# Fitting a minibinder to a Campylobacter DUF1566 domain protein

A binder at this site has to cover aromatic side chains while also satisfying the aspartates and exposed backbone groups beside them. The rings call for nonpolar contact, whereas the polar groups need replacements for the water that binding strips away. That was the problem posed to a 94-residue minibinder by a putative DUF1566 domain protein from Campylobacter. All structures and binding effects described here were computed, and none was measured.

Target sequence: MNKYLIAIALLFVSANSEALKAVCHRDDDKRVVICEEDKLGRLMWQDNTTYKYEWNDSRRYCEKLGLAGYSDWRLPTRFELLSITDDDRYNPAINEAFKNVESGKYWTSEKSVISRNCIWNVNFIDGSYGDFERSSDRHFIRCVRNY

Starting binder: MRLEELPEEERKRVERMRELQRAIIFLLKAELNPSVSEVKDPDGGGIDLTWPSDDKEKIEKAKELLKEKGFSFEAEESEIDGLPTVSLRVWKKQ

A model of the two together, with the target as the first chain:
């Protein structure tokens, strides 16, 4: 690739780093939040309660959730969960459309590659993330579905 | 609460770490897939990015991209549960 194309690629990478911010609205009757982000599309998020479980139980909870009459709930990916963080807020650092929020670590569906039995999570105290939380620990759940 | 409501020193610490974590998302999107942990150093901290040592191409690509984006890093070899690893401790140059 010539040096001209490399310079263009660097500009596009910089611009894309700001695209991980969803625009959200709450449906109070159904107790869900609907969010849209360019790369992730339209997602529906659980916002009816807060529970804390071990990771496998958290996956099962989402699979069994019937909120708003849907049955295709799942744990979010790390990018989906990061998309609802709010960098202008702290404790909790989450999009203001959400009303049922605990400030703490929330499970994703993604296992760590390096740290055996550890799972990616997002901490809504400050919007930080990592993959060093053991699956046997108890953390919060926020189920999501494609909308 | 709004971030601007924190005492100045605490707000700057949160902003620095958040800026760093958001800025390295490009590595995750490039499927370089390090493990990510915060360094709890009282002097400002940073982020550790960790790979198995055998992922040499991913590690070298990550170093290249970090340099292009103006990050400083220091590499350390270690192991996790017997797996040899390389960690890049990353911070933002002033």
């Amino acid at each position: 690739m010539n040096k001209y194309l490399i310079a263009i690629a660097l500009l596009f990478v910089s611009a894309n780093s700001e695209a991980l911010k969803a625009v959200c609205h709450r449906d109070d009757d159904k107790r869900v939040v609907i969010c849209e982000e360019d790369k992730l599309g339209r997602l529906m998020w659980q916002d009816n309660t807060t529970y804390k479980y071990e990771w496998n139980d958290s996956r099962r909870y989402c699979e069994k959730l019937g909120l708003a009459g849907y049955s295709d709930w799942r744990l979010p990916t790390r990018f989906e969960l990061l998309s609802i963080t709010d960098d202008d807020r702290y404790n909790p650092a989450i999009n203001e459309a959400f009303k049922n929020v605990e400030s703490g670590k929330y499970w994703t569906s993604e296992k760590s590659v390096i740290s055996r039995n550890c799972i990616w999570n997002v901490n809504f105290i400050d919007g930080s993330y990592g993959d060093f939380e053991r699956s046997s620990d108890r953390h919060f759940i926020r189920c999501v579905r494609n909308y | 609460m709004r971030l601007e409501e924190l005492p100045e020193e605490e707000r700057k610490r949160v902003e620095r770490m958040r800026e760093l974590q958001r800025a390295i998302i490009f590595l995750l999107k490039a499927e370089l897939n390090p493990s990510v942990s915060e360094v709890k150093d009282p002097d400002g901290g940073g982020i550790d990015l960790t790979w198995p040592s055998d992922d040499k191409e991913k590690i070298e690509k990550a170093k290249e991209l970090l340099k292009e984006k103006g990050f400083s890093f220091e590499a350390e070899e270690s192991e996790i549960d017997g797996l040899p690893t390389v960690s890049l401790r990353v911070w933002k140059k002033q």

In the starting model, the binder's N-terminal loop ran along target D88 to Y90. Its first helix stretched from that target loop toward F79 and Y129, and its first strand made backbone hydrogen bonds with target D131. Each mutant was built on, and compared with, the current lead, meaning the best design up to that point.

## N33W + L83Y

N33W + L83Y came out far behind the starting design in the prediction. Binder N33, in the loop after the first helix, had hydrogen-bonded to target R78, whereas tryptophan only rested against that arginine. On the fourth strand, Y83 lost the faint contact that leucine had made with target I114, although binder T85 now reached that residue. Trading a hydrogen bond for bulk may have been costly, but the mutations were not tested separately.

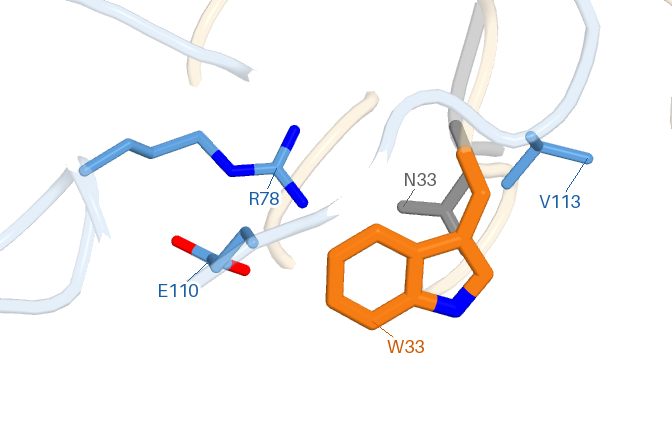
N33W is shown with target R78, E110 and V113, with the old side chain in gray, the new one in orange and target residues in blue. The close-ups each come from a single predicted structure, whose polar contacts are dashed; some don't hold up in repeat predictions, and the text doesn't count them.

## D81E

Predicted binding was essentially unchanged by D81E, and the starting design remained the lead. The aspartate in this binder loop had no lasting partner. The longer glutamate just grazed target S115 and R116, and a salt bridge appeared elsewhere between binder R2 and target E96. These peripheral contacts apparently added little.

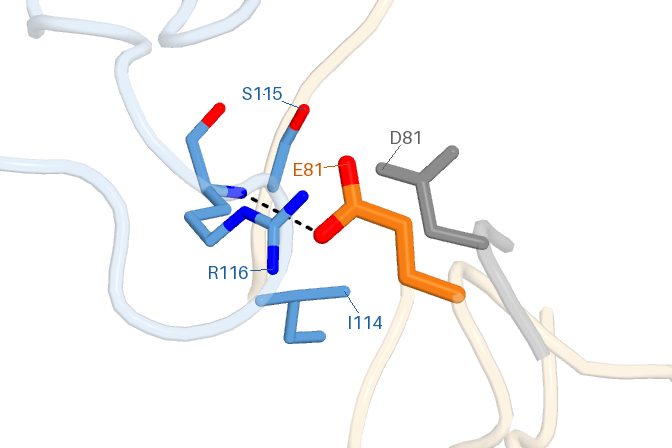
D81E is shown with target I114, S115 and R116.

## I24A + L28M

I24A + L28M was expected to enhance affinity and became the current lead. Both positions lay on the first helix. L28 had sat against target F79 and Y129, and methionine kept those contacts while extending to W120. Its flexible, polarizable side chain is generally well suited to the spaces between aromatic rings. A24, like the isoleucine before it, only brushed target Y129.

The backbone of binder I25 also gained a hydrogen bond to target Y129, while binder Q21 and R22 gave up some of theirs. A better fit of the helix against the rings plausibly outweighed those losses, though the credit belongs to the pair.

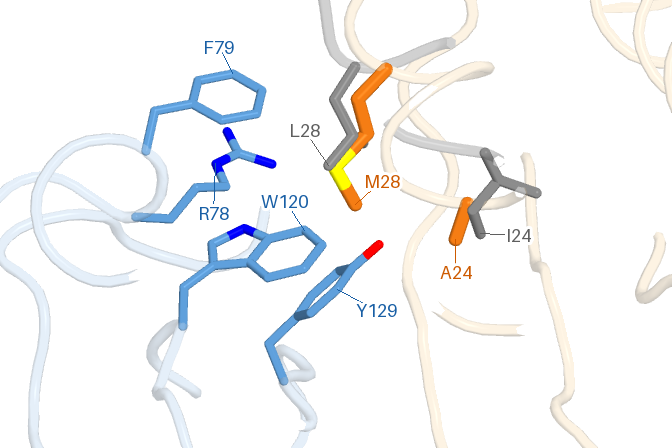
L28M and I24A are shown with target R78, F79, W120 and Y129.

## L3N + Q21S + S37F

L3N + Q21S + S37F was predicted to weaken binding greatly. In the N-terminal loop, N3 preserved leucine's contacts with target D88 and added a hydrogen bond to the D87 backbone. On the helix, shortening Q21 to serine removed contact with target S128. On the first strand, F37 lay against target F132 as serine had, but binder I80 lost touch with that ring. Thinner helix packing or crowding around F132 could have been responsible.

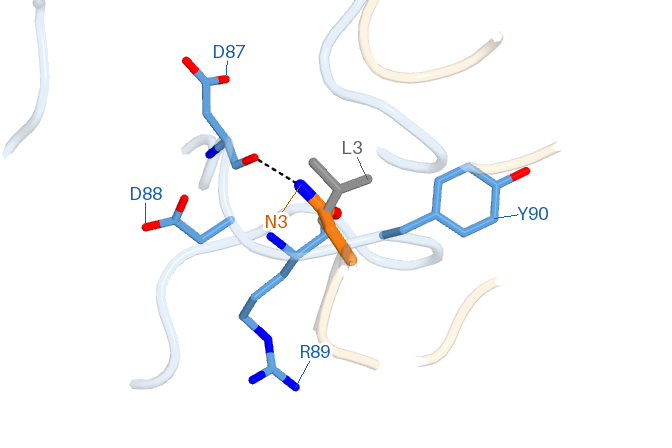
L3N is shown with target D87, D88, R89 and Y90.

## L3R + A24Y

The prediction put L3R + A24Y far behind the current lead, even though both new side chains gained partners. R3 added a salt bridge to target D88 and a hydrogen bond to the D87 backbone. Y24 hydrogen-bonded to target R78 and pressed against W120 and Y129.

Next door, however, binder I25 lost its packing with target L82 and Y129, along with its backbone hydrogen bond to Y129. One reading is that the bulky tyrosine disturbed how the helix was seated, so that the new contacts came at the expense of better ones.

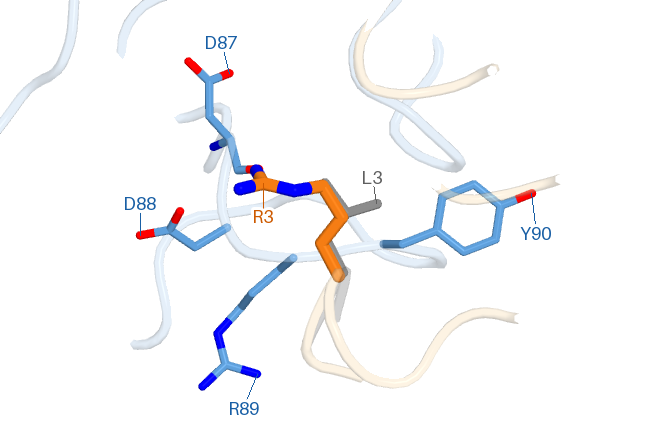
L3R is shown beside target residues D87 through Y90.

## I25L + A30K + E38K

I25L + A30K + E38K was predicted to strengthen binding, and all three mutations were carried forward. The clearest chemical change was on the first strand. E38 had hydrogen-bonded to target S128 but held a negative charge near D126, and lysine replaced that arrangement with a salt bridge to D126.

On the helix, L25 leaned on target F79 rather than L82 and Y129, keeping its backbone hydrogen bond, and binder Q21 regained its bond to the Y129 backbone. Position 30 had no stable contact before or after. Turning repulsion into attraction is an appealing explanation, but E38K was never tested alone.

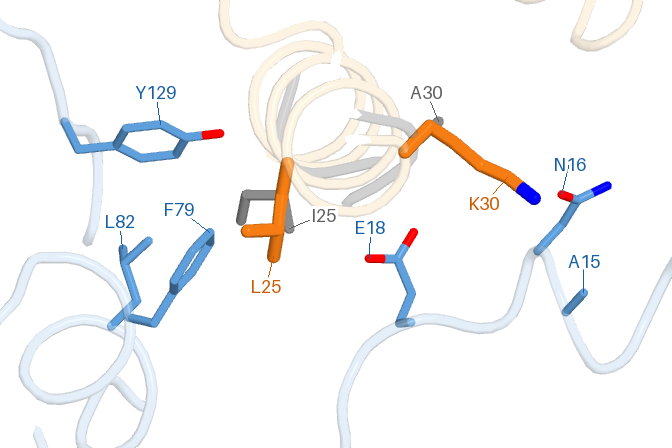
I25L and A30K are shown with target residues including E18, F79, L82 and Y129.

## L3N + P34V + V36L

L3N + P34V + V36L was expected to reduce affinity. N3 again added a hydrogen bond to the target D87 backbone, and V34, like proline, only skimmed target W120. On the first strand, L36 kept the backbone bonds to target D131 and spread its contacts from W120 to Y129 and G130.

Binder S35 lost contact with target F132, but other contacts were gained, so the interface offered no clear explanation. Removing proline may have loosened the loop leading into the strand.

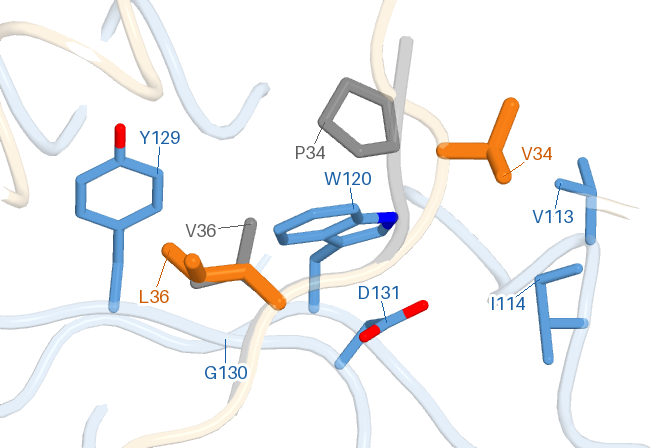
V36L and P34V are shown with target residues including W120, Y129, G130 and D131.

## R18D + P34V

A large loss of affinity was predicted for R18D + P34V. From the helix, binder R18 had lain against target D87 and hydrogen-bonded to the backbones of D87, R89 and D126. Aspartate lost all of this and placed its own negative charge near D87. V34 made only glancing contact with target R78 and W120. Lost bonds and charge repulsion at position 18 seemed the likelier cause, though P34V may have contributed.

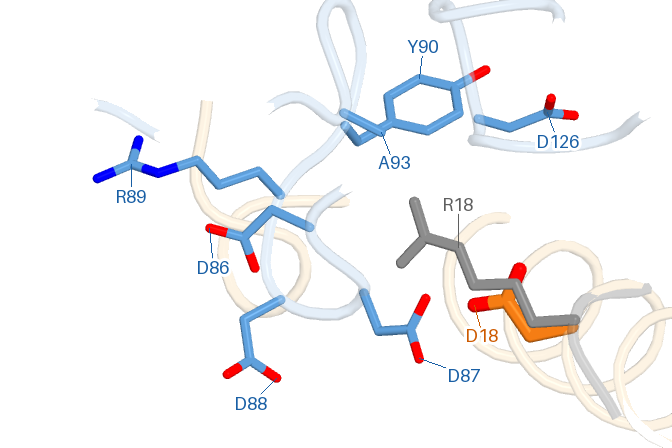
R18D is shown with target residues including D87, R89, Y90 and D126.

## K30Q + S35E

K30Q + S35E fell far behind in the prediction. Helix position 30 still had no steady partner. On the first strand, S35 had fitted against target I114 and F132 while hydrogen-bonding to D131. Glutamate found the backbone of target V113 instead, lost F132 and brought a carboxylate close to D131. Binder M28 and I80 also lost contact with target W120 and F132, respectively. Replacing an aspartate's hydrogen-bond partner with another acid probably accounted for much of the decline.

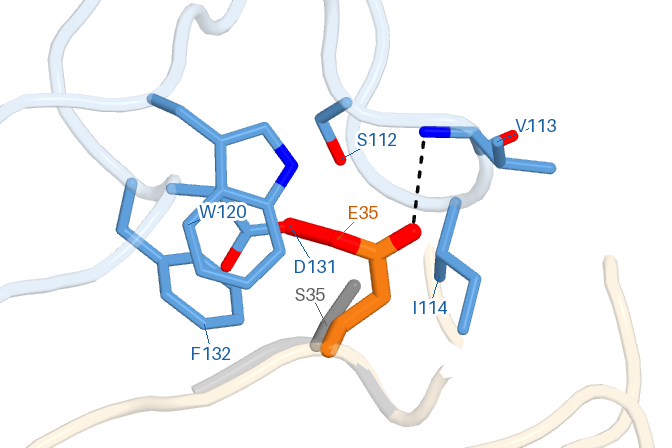
S35E is shown with target residues including V113, I114, D131 and F132.

## L3F + S35K + P52I

Modelled binding weakened sharply with L3F + S35K + P52I. F3 broadened the N-terminal loop's contact to include target R89 and Y90. K35, despite its complementary charge, formed no salt bridge with target D131 and exchanged all of serine's contacts for one with V113. On the second strand, I52 lost proline's contact with target I114.

The binder as a whole shifted, and the backbones of its Q21 and L25 no longer bonded to target Y129. With so much moving, no single mutation could be blamed.

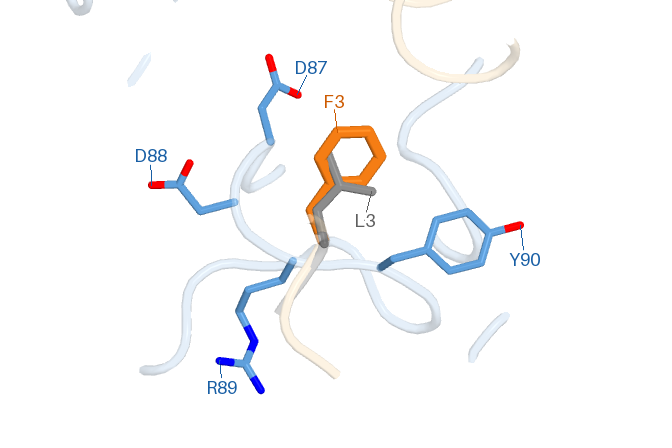
L3F is shown with target D87, D88, R89 and Y90.

## S35A

On its own, S35A was predicted to weaken binding. Alanine still touched target I114 and F132, but without a hydroxyl it could not hydrogen-bond to D131. Because the packing survived, this mutant gave the cleanest evidence that the serine's hydrogen bond mattered. It also suggested a shared handicap in the glutamate and lysine mutants, which had lost the same bond.

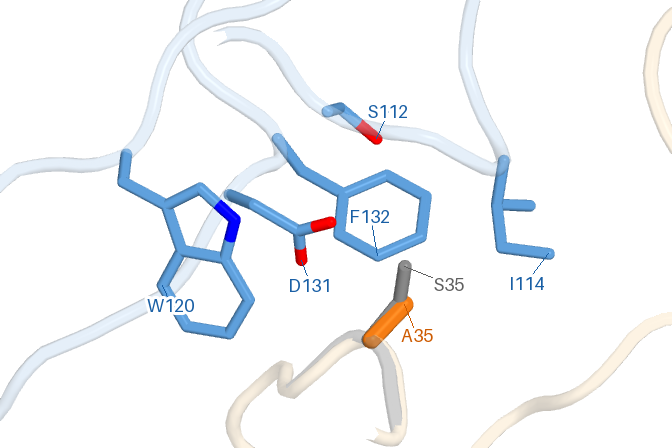
S35A is shown with target S112, I114, W120, D131 and F132.

## K30L

K30L came out about level with the current lead in the prediction and was not kept. Neither lysine nor leucine at this helix position engaged the target consistently. This indifference suggested that the earlier gain from I25L + A30K + E38K had not depended on the charge of K30.

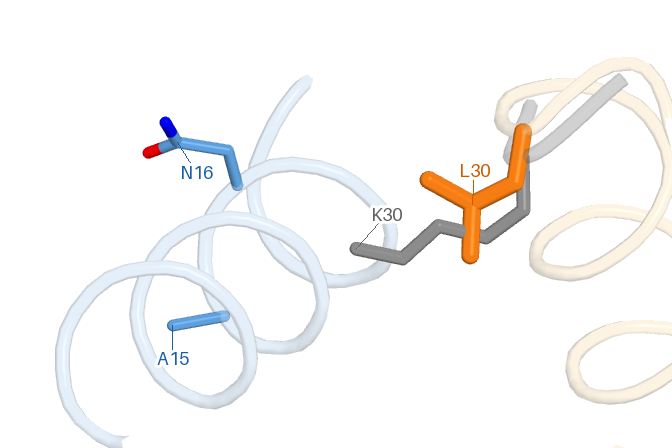
K30L is shown with target A15 and N16.

## F26N + W51F

F26N + W51F left expected affinity about the same, so the lead stood. Helix position 26 had no persistent target contact with either side chain, and both aromatic residues at position 51, on the second strand, only grazed target I114. Binder S35 lost its packing against I114 but retained its bond to D131. Even a large chemical change was tolerated away from the main contact surface.

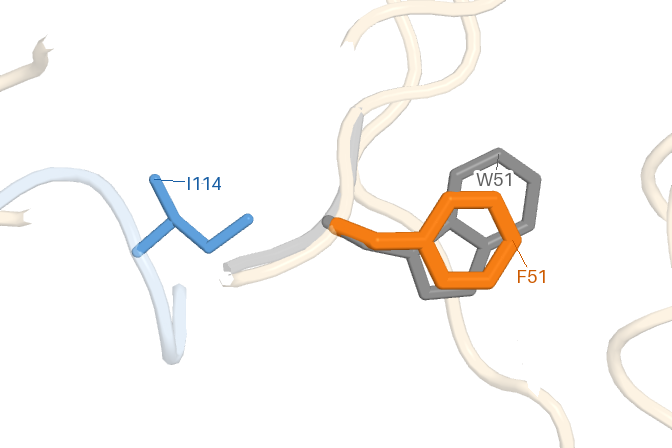
W51F is shown with target I114.

## Q21W + M28Y + S35Y

Q21W + M28Y + S35Y was expected to reduce affinity severely. On the helix, W21 packed against target D126 and S128 but no longer against Y129, while Y28 kept methionine's aromatic neighbors and added a hydrogen bond to target R78.

Y35 touched target D131 without hydrogen-bonding to it. Binder V36 also lost a backbone bond to D131, and binder S37 and I80 came away from target F132. The strand seemed unable to accommodate a ring at position 35, although the other two enlargements may have hurt as well.

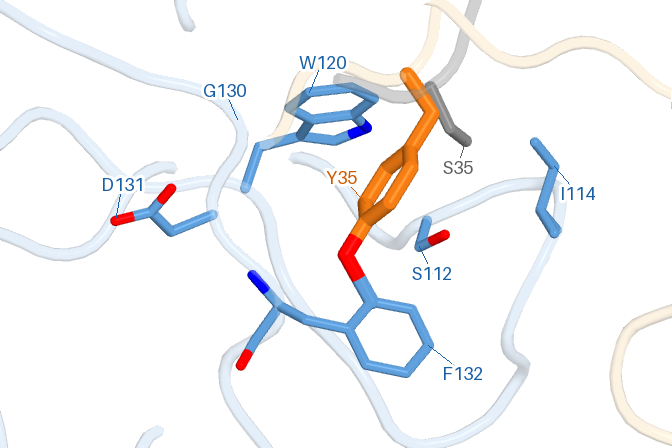
S35Y is shown with target residues including I114, W120, D131 and F132.

## P52A

P52A made no appreciable difference to predicted binding and was not carried forward. Alanine reduced this second-strand position's contact with target I114 to a light touch, while binder K29 and D81 picked up contacts with target E18 and R116, respectively. Either the proline's packing was worth little or those gains offset its loss.

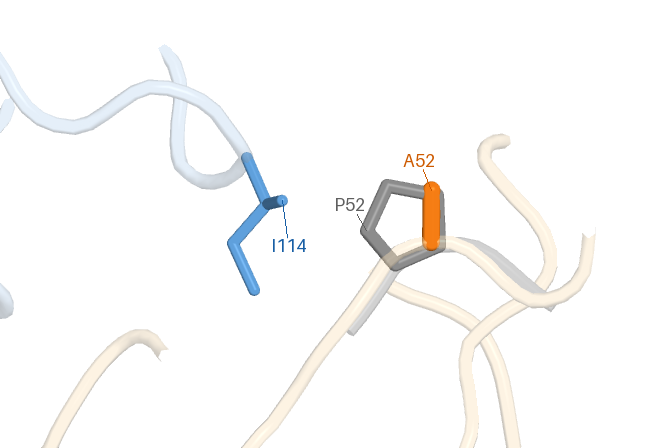
P52A is shown with target I114.

## R18Y

R18Y came out ahead in the prediction and became the current lead. Tyrosine gave up arginine's hydrogen bonds to the backbones of target D87 and D126, but still bonded to the R89 backbone and lay against both aspartates. Along the helix, binder Q21 moved its side-chain hydrogen bond from the backbone of target Y129 to that of D126, L25 reached target L20, and M28 reached target R78. Binder M1 lost its packing against target Y90.

Positive charge was therefore not required here, despite the acidic neighbors. A rigid ring tipped with a hydroxyl may have filled the space at a lower cost in flexibility and desolvation.

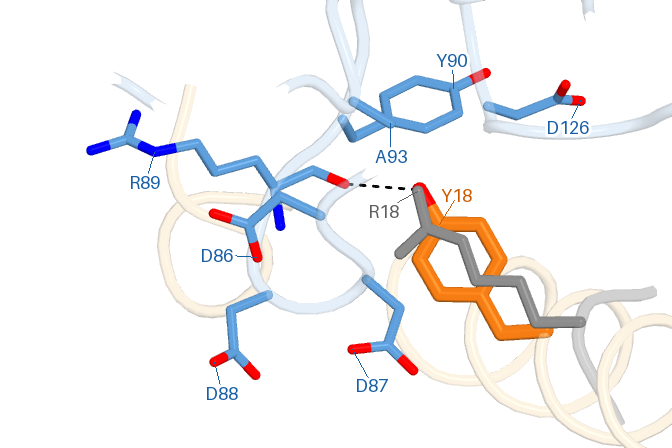
R18Y is shown with target residues including D87, R89, Y90 and D126.

## M17R + A24D + S78K

M17R + A24D + S78K was predicted to weaken binding by a wide margin. R17 on the helix scarcely reached target D126, and position 78 on the binder's third strand had no steady contact either way. D24 kept the contact that alanine by then made with target Y129 and added a hydrogen bond to it, but binder M28 lost target W120. That bond may not have repaid the cost of placing a carboxylate among aromatic rings, though A24D was not isolated.

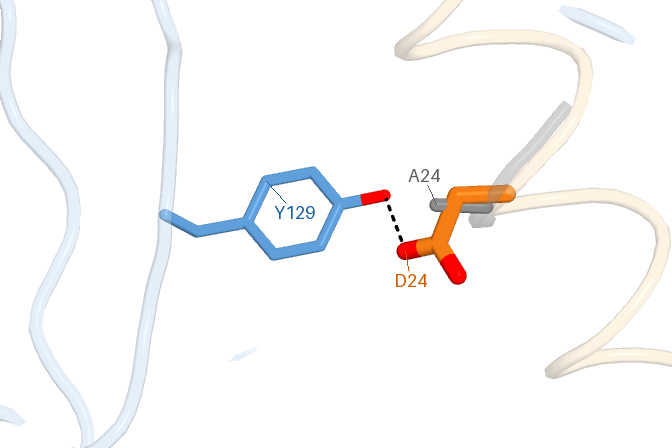
A24D is shown with target Y129.

## The final design and what the target favored

The best design was the lead established by R18Y, carrying I24A + L28M + I25L + A30K + E38K + R18Y. It came out far ahead of the start in the prediction, and its interface was modelled with confidence.

Final binder: MRLEELPEEERKRVERMYELQRAALFLMKKELNPSVSKVKDPDGGGIDLTWPSDDKEKIEKAKELLKEKGFSFEAEESEIDGLPTVSLRVWKKQ

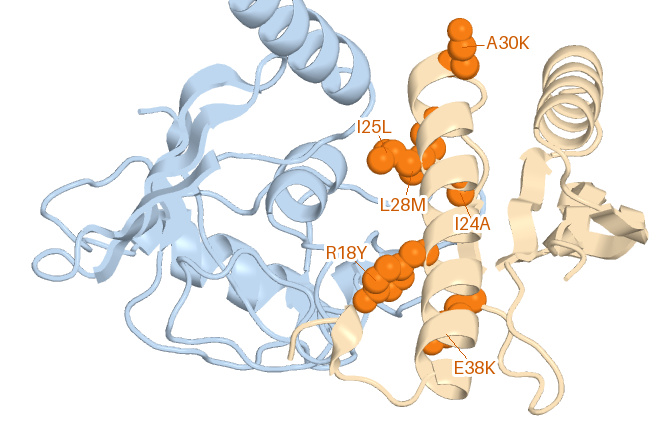
The whole final complex is shown with the target in pale blue, the binder in pale orange and the side chains that differ from the start as orange spheres.

The predictions favored a helix fitted closely to target F79, W120 and Y129, with a small alanine at binder position 24, leucine at 25 and flexible methionine at 28, although these were selected in combinations. Toward the acidic loops, they favored tyrosine at 18, which combined packing with a hydrogen bond to the target backbone. Binder Q21 stayed in place across target D126, S128 and Y129, and the N-terminal loop held target D88 and Y90 through backbone bonds.

On the first strand, the predictions favored a small hydrogen-bond donor at 35, where every mutant lacking serine fell behind. They also favored intact backbone bonding from binder V36 to target D131 and, probably, a positive side chain at 38 facing target D126. Binder positions 26, 30, 51, 52 and 81 each accepted a substitution with little predicted effect.

The features to avoid, judging mostly from combined mutations, were acids at binder positions 18, 24 and 35, large rings at 24 and 35, and new contacts that displaced the existing ones with target W120, Y129 and D131.